# A nanobody against an acidic helix of an RNA methyltransferase

The nanobody covers a mostly helical surface of an RNA methyltransferase from Actinomycetota. At its center lies a helix near the target's C terminus, where acidic side chains are interspersed with nonpolar ones. Every structure described here, and every gain, loss or lack of effect, is a computational estimate rather than a measurement.

Target sequence: MAYDMQLASRVREIFADGPPVLERAMFGGLAFLVAGKIAVAASAQGGLLVRVGAARAEEIVRTTAARPMQMGERIVRGWVHVDAEHVSSRHQLAEWIDVGIDSATSG

Starting nanobody: QVQLVESGGGLVQPGGSLRLSCAASGFDFSRTKMNWVRQPPGKGLEWVSDILKFTGDKTYADSVEGRFTIIRDNDKKMVYLQMTSLKTEDTAVYYCARGRPPHEPPGDVGGLVYEGQGTQVTVSS

A model of the two together, with the target as the first chain:
Amino acid sequence: MAYDMQLASRVREIFADGPPVLERAMFGGLAFLVAGKIAVAASAQGGLLVRVGAARAEEIVRTTAARPMQMGERIVRGWVHVDAEHVSSRHQLAEWIDVGIDSATSG
Amino acid sequence: QVQLVESGGGLVQPGGSLRLSCAASGFDFSRTKMNWVRQPPGKGLEWVSDILKFTGDKTYADSVEGRFTIIRDNDKKMVYLQMTSLKTEDTAVYYCARGRPPHEPPGDVGGLVYEGQGTQVTVSS
Repeated sequence: MAYDMQLASRVREIFADGPPVLERAMFGGLAFLVAGKIAVAASAQGGLLVRVGAARAEEIVRTTAARPMQMGERIVRGWVHVDAEHVSSRHQLAEWIDVGIDSATSG
Repeated sequence: QVQLVESGGGLVQPGGSLRLSCAASGFDFSRTKMNWVRQPPGKGLEWVSDILKFTGDKTYADSVEGRFTIIRDNDKKMVYLQMTSLKTEDTAVYYCARGRPPHEPPGDVGGLVYEGQGTQVTVSS
């Protein structure tokens, strides 16, 4: 499993106080699923992959440090990539996880 | 008919404590980031604190960190602000506020929504 193990541990710690979560190897990294949907993942390339939904993705990329998630040359609609430096504090990471959970549990 | 009803304000001496309450109704409280903001006399609104909706993580303005604690109770649809070591510069009308759907970007306070009349906190000797 080739993902950021330290980031994954930090995500796991935040989920300890949050909703029930399952972990699965996906996206070449470690995915965290809430209510059967991936909310976030620790990327193999470092940083956090966050489910935001297609409707919110453009605004999030425009107003935050997040960038569109790419797999090769392809943009993955509804997902953003947040580099590790932008989730370095606990609160920064918790806010992005909250966004992912919101997206995964919205209908 | 969203309602946010603040209470618990009052007159207190420097170094004192107060606990503010906010009763919320008319929206999905458990899926909403909640905030405290304040308006000092003759000034604009200042963000004080927030608490996340799913993870419950808390953030504070530098001026109040270590002295104020935000608390949420999803079952009662209540938000509290426990204030200690109060200073004269904490004098303000305090409002609770909710994040603006559909976008609640991390760290952005520009989309806050408040509907209550606030509760007055006066810190004076």

Numbering is sequential along each chain, without an antibody scheme, and residues belong to the nanobody unless marked as the target's. Each variant is made from and compared with the parent sequence, the best design up to that point.

## CDR2 and the neighboring loops

The first variant, R31L/L52I/F54N/E104H, alters all three binding loops, or CDRs. R31 forms a salt bridge with target D102, L52 and F54 lie along the helix around target D98, and E104 has no steady partner. The variant is predicted to bind far more weakly. No reliable bound structure emerges, so the loss cannot be traced to any one change.

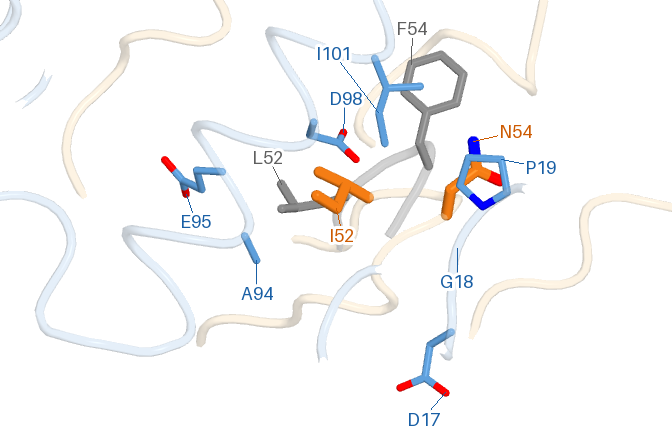
F54N and L52I overlaid on the parent's pose near target A94, E95, D98 and I101, with old side chains gray, new ones orange and target residues blue. Each close-up shows one of several predicted models, with close polar atoms joined by dashes; only those that persist from model to model count as bonds in the text.

F54I/T55G/E104I/P106Q replaces F54 and T55, which both hydrogen-bond to target D98, along with two CDR3 residues that make little or no contact. Predicted affinity is much lower, and the binding mode is again uncertain. Glycine removes the threonine hydroxyl and may loosen CDR2, though its effect is not isolated.

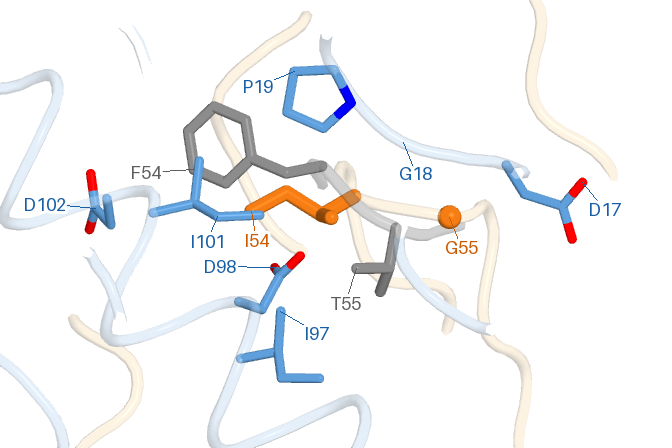
F54I and T55G overlaid on the parent's pose near target I97, D98, I101 and D102.

## CDR3 at the edge of the site

H103A/G107E shortens a histidine resting against target E59 and adds a charge at a position with no steady contact. Predicted affinity is about the same, and the changes are not kept. A103 only grazes target E95, suggesting that the histidine contact contributes little.

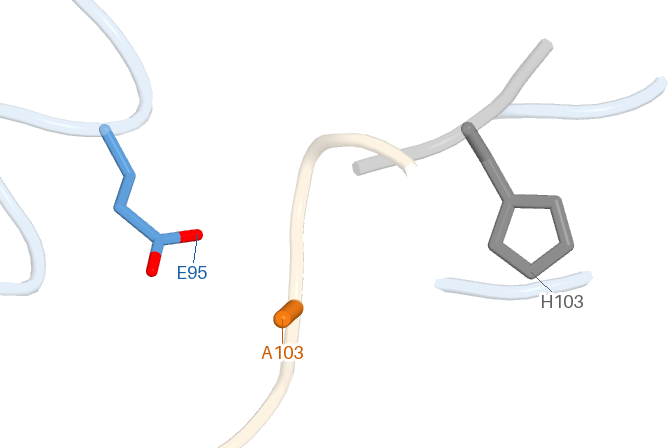
H103A near target E95, with the parent overlaid on the variant's pose.

P101R replaces a proline that has no lasting contact with the target. This variant is predicted to bind more tightly and becomes the parent sequence. R101 merely brushes target E59 and T63, but P102 now meets target R56 and I60, and H103 meets target V99. Removing the proline may let the loop settle differently, while the positive charge probably suits the acidic surface.

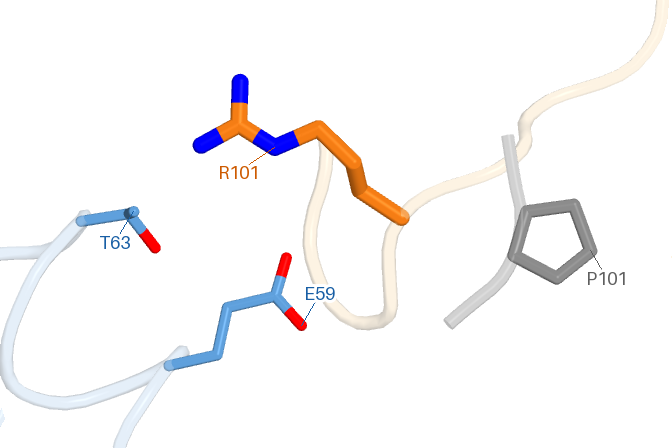
P101R near target E59 and T63, with the parent overlaid on the variant's pose.

## CDR2 along the helix

F54H puts a polar ring in place of the phenyl group lying against target D98, I101 and D102. It underperforms in silico. Histidine keeps those contacts and adds a hydrogen bond to target D102, while R31 loses one to target S106. The new bond may not repay the cost of shielding a polar ring from water.

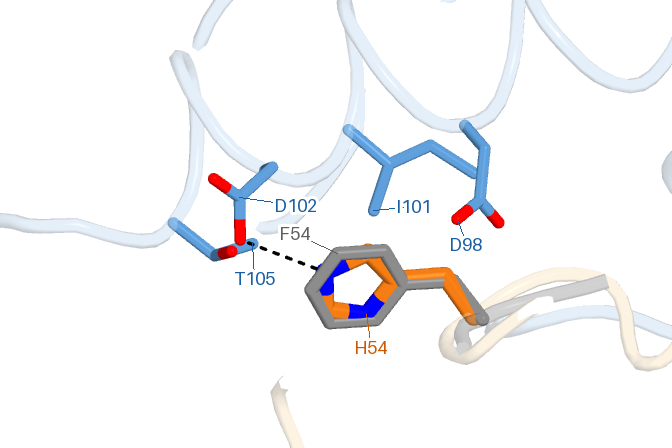
F54H beside target D98, I101, D102 and T105.

L52A/K53S trims a leucine nestled among target H91, A94, E95 and D98, and a lysine that forms a salt bridge with target D98. The pair is predicted to bind far worse, and the nanobody cannot be placed with confidence. Lost leucine packing is a plausible cause, but the two changes are not separated.

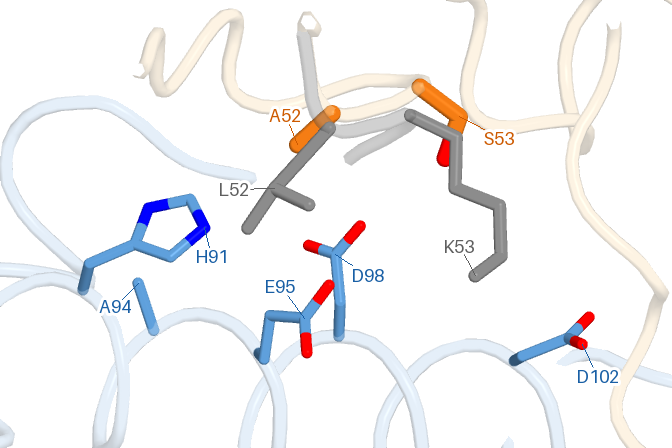
L52A and K53S overlaid on the parent's pose near target H91, A94, E95, D98 and D102.

K53P/D57Y replaces the same lysine, together with an aspartate that pairs with target R90 and hydrogen-bonds to target H91. Predicted affinity is higher, and both changes enter the parent sequence. Y57 lies against target R90, H91 and A94, while P53 scarcely reaches target D98. Aromatic packing, a stiffer loop or both may outweigh the lost salt bridges.

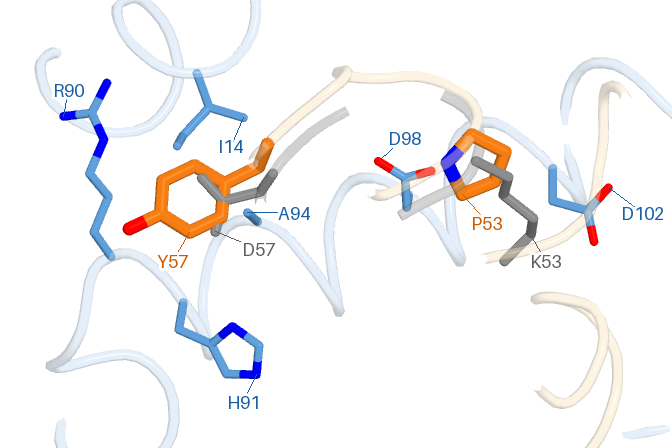
K53P and D57Y with target R90, H91, A94 and D98.

## The CDR1 and CDR3 flanks

K33H alters a lysine that forms a salt bridge with target E95. The variant is predicted to bind more weakly. H33 makes a hydrogen bond to the same glutamate, and T59 loses its bond to target H91. Either the weaker electrostatic attraction or the disturbance at T59 could be responsible.

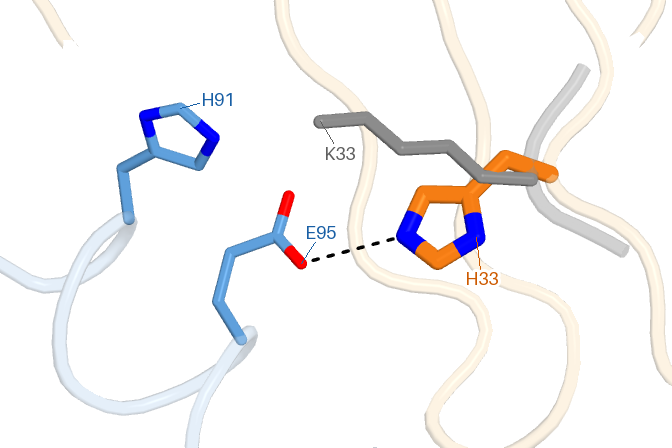
K33H beside target H91 and E95.

G110S adds a small side chain at a CDR3 position with no steady partner. Predicted binding is essentially unchanged, and glycine stays. Serine finds no partner either, and new packing of P102 against target E59 and I60 brings no evident benefit.

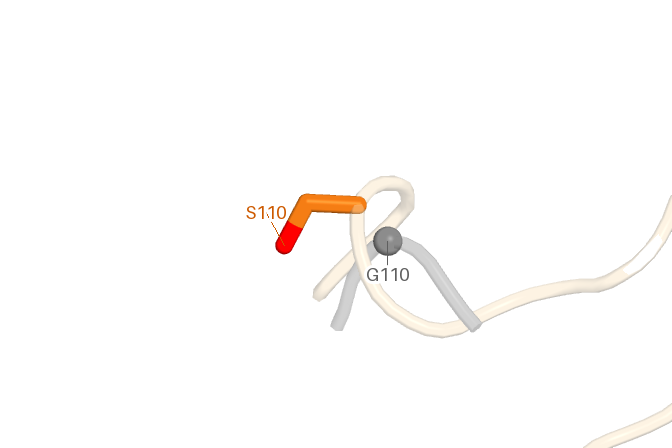
G110S, with no target residue near enough to be drawn.

R31N replaces the arginine that pairs with target D102 and hydrogen-bonds to that residue's backbone and to target T105 and S106. Predicted affinity is far lower. Asparagine hardly reaches target D102, and the bond from T59 to target H91 also disappears. The end of the helix appears to call for arginine's reach, charge and hydrogen-bond donors.

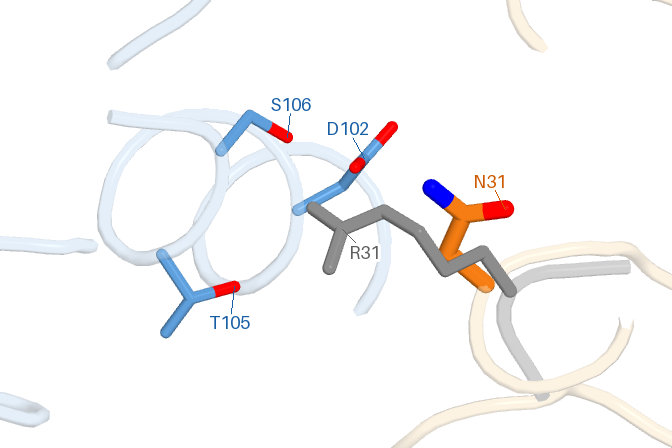
R31N beside target D102, T105 and S106.

K33A/P102I/H103G/E104A removes the lysine paired with target E95 and rewrites part of CDR3. In the parent sequence, P102 rests on target D102, H103 grazes target R56, and E104 has no steady contact. The variant outperforms in silico, and all four changes are carried forward. I102 now lies against target W96 and V99, and P53 and R100 gain packing on target D98, while the other new residues make little or no contact. Hydrophobic burial and the removal of an acidic residue may offset the lost salt bridge, but no single change can take the credit.

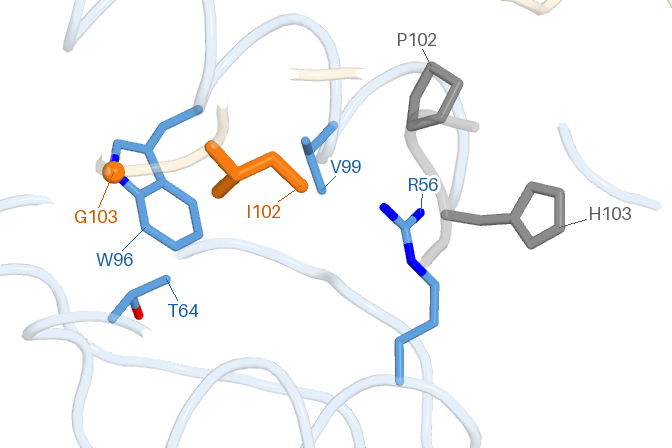
P102I and H103G near target R56, T64, W96 and V99, with the parent overlaid on the variant's pose.

R101E reverses the charge of a residue that only skims target H91 and E95. It is predicted to bind much more weakly. E101 sits near the like charge of target E59, and R31 loses hydrogen bonds at the helix end, although D50 and P106 gain contacts with target H91. Repulsion probably shifts the nanobody, which would explain how a lightly touching residue can matter so much.

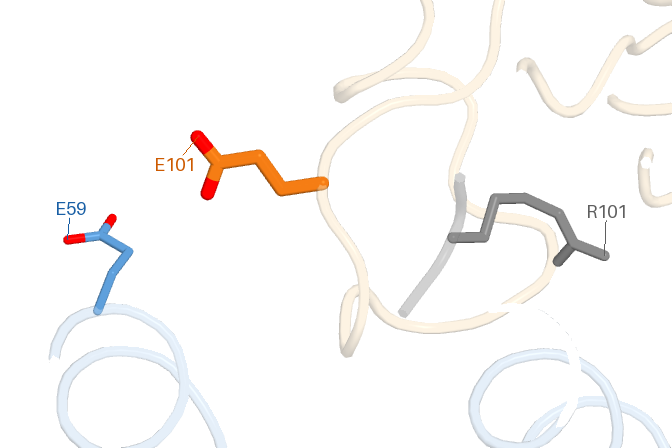
R101E near target E59, with the parent overlaid on the variant's pose.

## Around target D98 and D102

F54Y/T55W enlarges two residues that hydrogen-bond to target D98, with F54 also touching target I101 and T55 touching target I14. This variant underperforms by a wide margin in silico. W55 spreads over target I14, G18, P19 and I101, but the threonine side-chain bond is gone, Y54 leaves target I101, and R31 loses hydrogen bonds. The added bulk seems to create contacts at the expense of more useful ones.

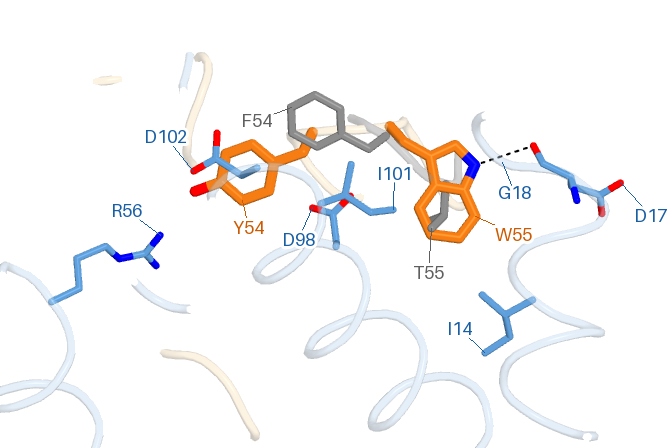
F54Y and T55W with target I14, D17, G18, D98, I101 and D102.

R31N/G103A again replaces the arginine bonded to target D102, T105 and S106, and adds a methyl group to a glycine that brushes target T64. It is predicted to bind worse. N31 only grazes target S106, and A103 has no steady contact. Given the earlier result for R31N alone, the missing arginine is the likelier cause.

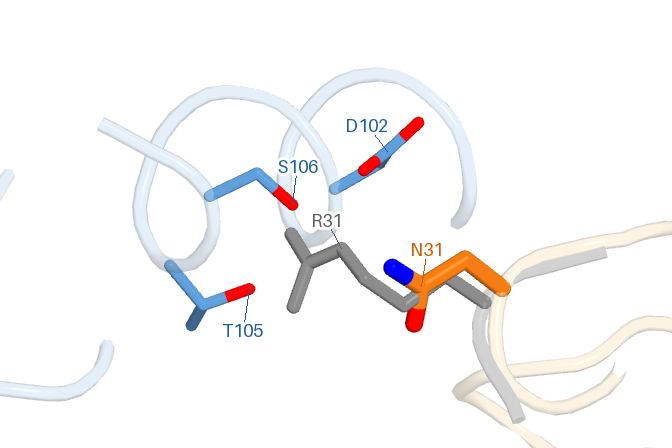
R31N with target D102, T105 and S106.

R100G/R101G strips two side chains from CDR3. R100 forms a salt bridge with target D98 and rests on target V99, though it lies near the like charge of target R56, while R101 makes only glancing contacts. Predicted affinity is much lower. G100 has no steady contact, G101 skims target E95, and R31 again loses hydrogen bonds. Both lost positive charge and greater loop flexibility may contribute.

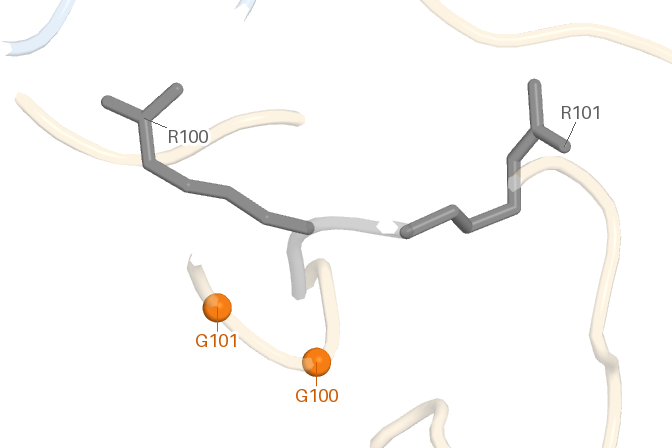
R100G and R101G, with the parent overlaid on the variant's pose and no target residue near enough to be drawn.

## The helix face from target R90 to D102

L52Y places an aromatic ring where leucine fits against target A94, E95 and D98. The variant is predicted to bind more weakly. Tyrosine retains that packing and hydrogen-bonds to target H91, but R100 no longer packs against target D98 and V99. The larger ring may interfere with the seating of CDR3.

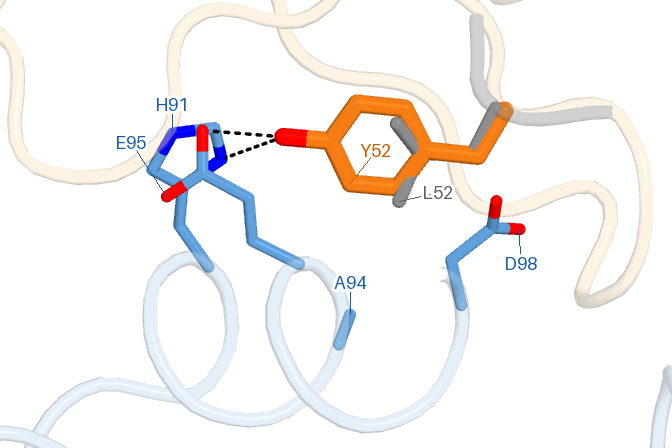
L52Y among target H91, A94, E95 and D98.

Y57W enlarges the ring that covers target R90, H91 and A94. It performs about equally in silico, so tyrosine remains. Tryptophan touches target I14, R90 and A94, suggesting that this site accepts either broad aromatic face.

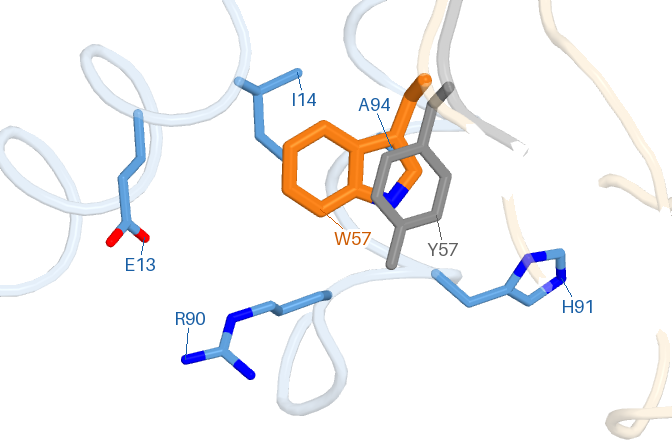
Y57W with target I14, R90, H91 and A94.

F54H/R100G/R101S/G110S changes the phenylalanine lying on target I101, the arginine paired with target D98, its lightly touching neighbor, and a glycine without a partner. Predicted affinity is lower. H54 hydrogen-bonds to target D102, but the R100 salt bridge is absent and R31 loses hydrogen bonds. The direction agrees with earlier variants, although the contacts do not explain why the loss is milder than with R100G/R101G.

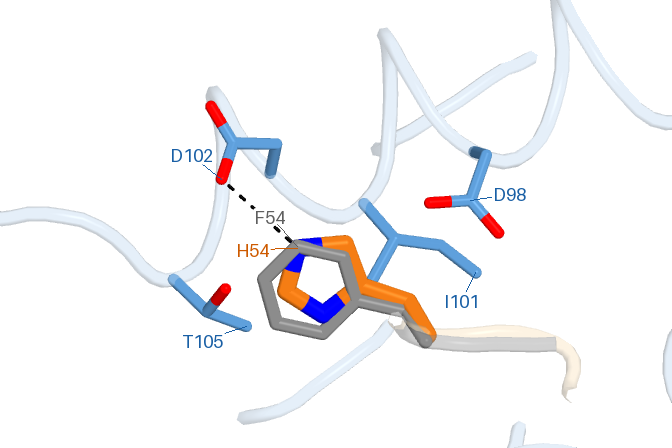
F54H with target D98, I101, D102 and T105.

## The interface as a whole

The best design carries K33A/K53P/D57Y/P101R/P102I/H103G/E104A. Its complex is modelled with confidence, and it is predicted to bind far more tightly than the starting nanobody.

Final nanobody: QVQLVESGGGLVQPGGSLRLSCAASGFDFSRTAMNWVRQPPGKGLEWVSDILPFTGYKTYADSVEGRFTIIRDNDKKMVYLQMTSLKTEDTAVYYCARGRRIGAPPGDVGGLVYEGQGTQVTVSS

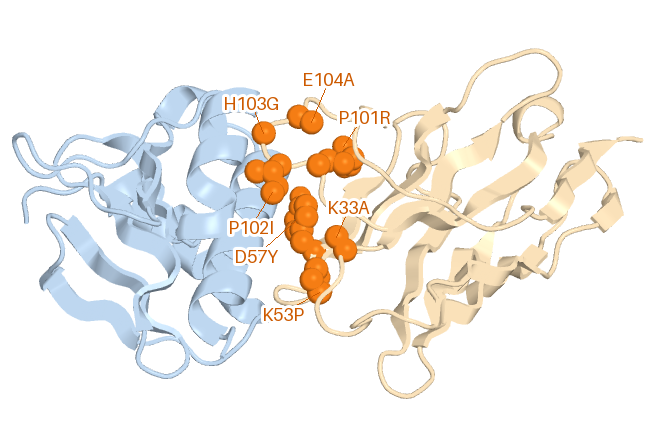
The whole final complex, with the target pale blue, the nanobody pale orange and side chains that differ from the start shown as orange spheres.

The predictions favor a binder that meets this acidic helix with well-placed arginines. R31 engages target D102, T105 and S106, R100 pairs with target D98, and position 101 does better with arginine than with proline or glutamate despite little direct contact. Not every salt bridge is needed, since those at positions 33, 53 and 57 are all given up in favorable combinations.

Around these charges, the predictions favor closely fitted packing: leucine at 52, a nonpolar ring at 54, tyrosine or tryptophan at 57 and, as part of the revised CDR3, isoleucine at 102 against target W96 and V99. Small hydroxyl-bearing residues complete the interface, with T55 bonding to target D98 and T59 to target H91. The changes to avoid are shortening R31, placing a negative charge at 101, removing both CDR3 arginines, making position 54 polar, and adding bulk at 52 or at 54 and 55 together, even when the model shows new contacts in return.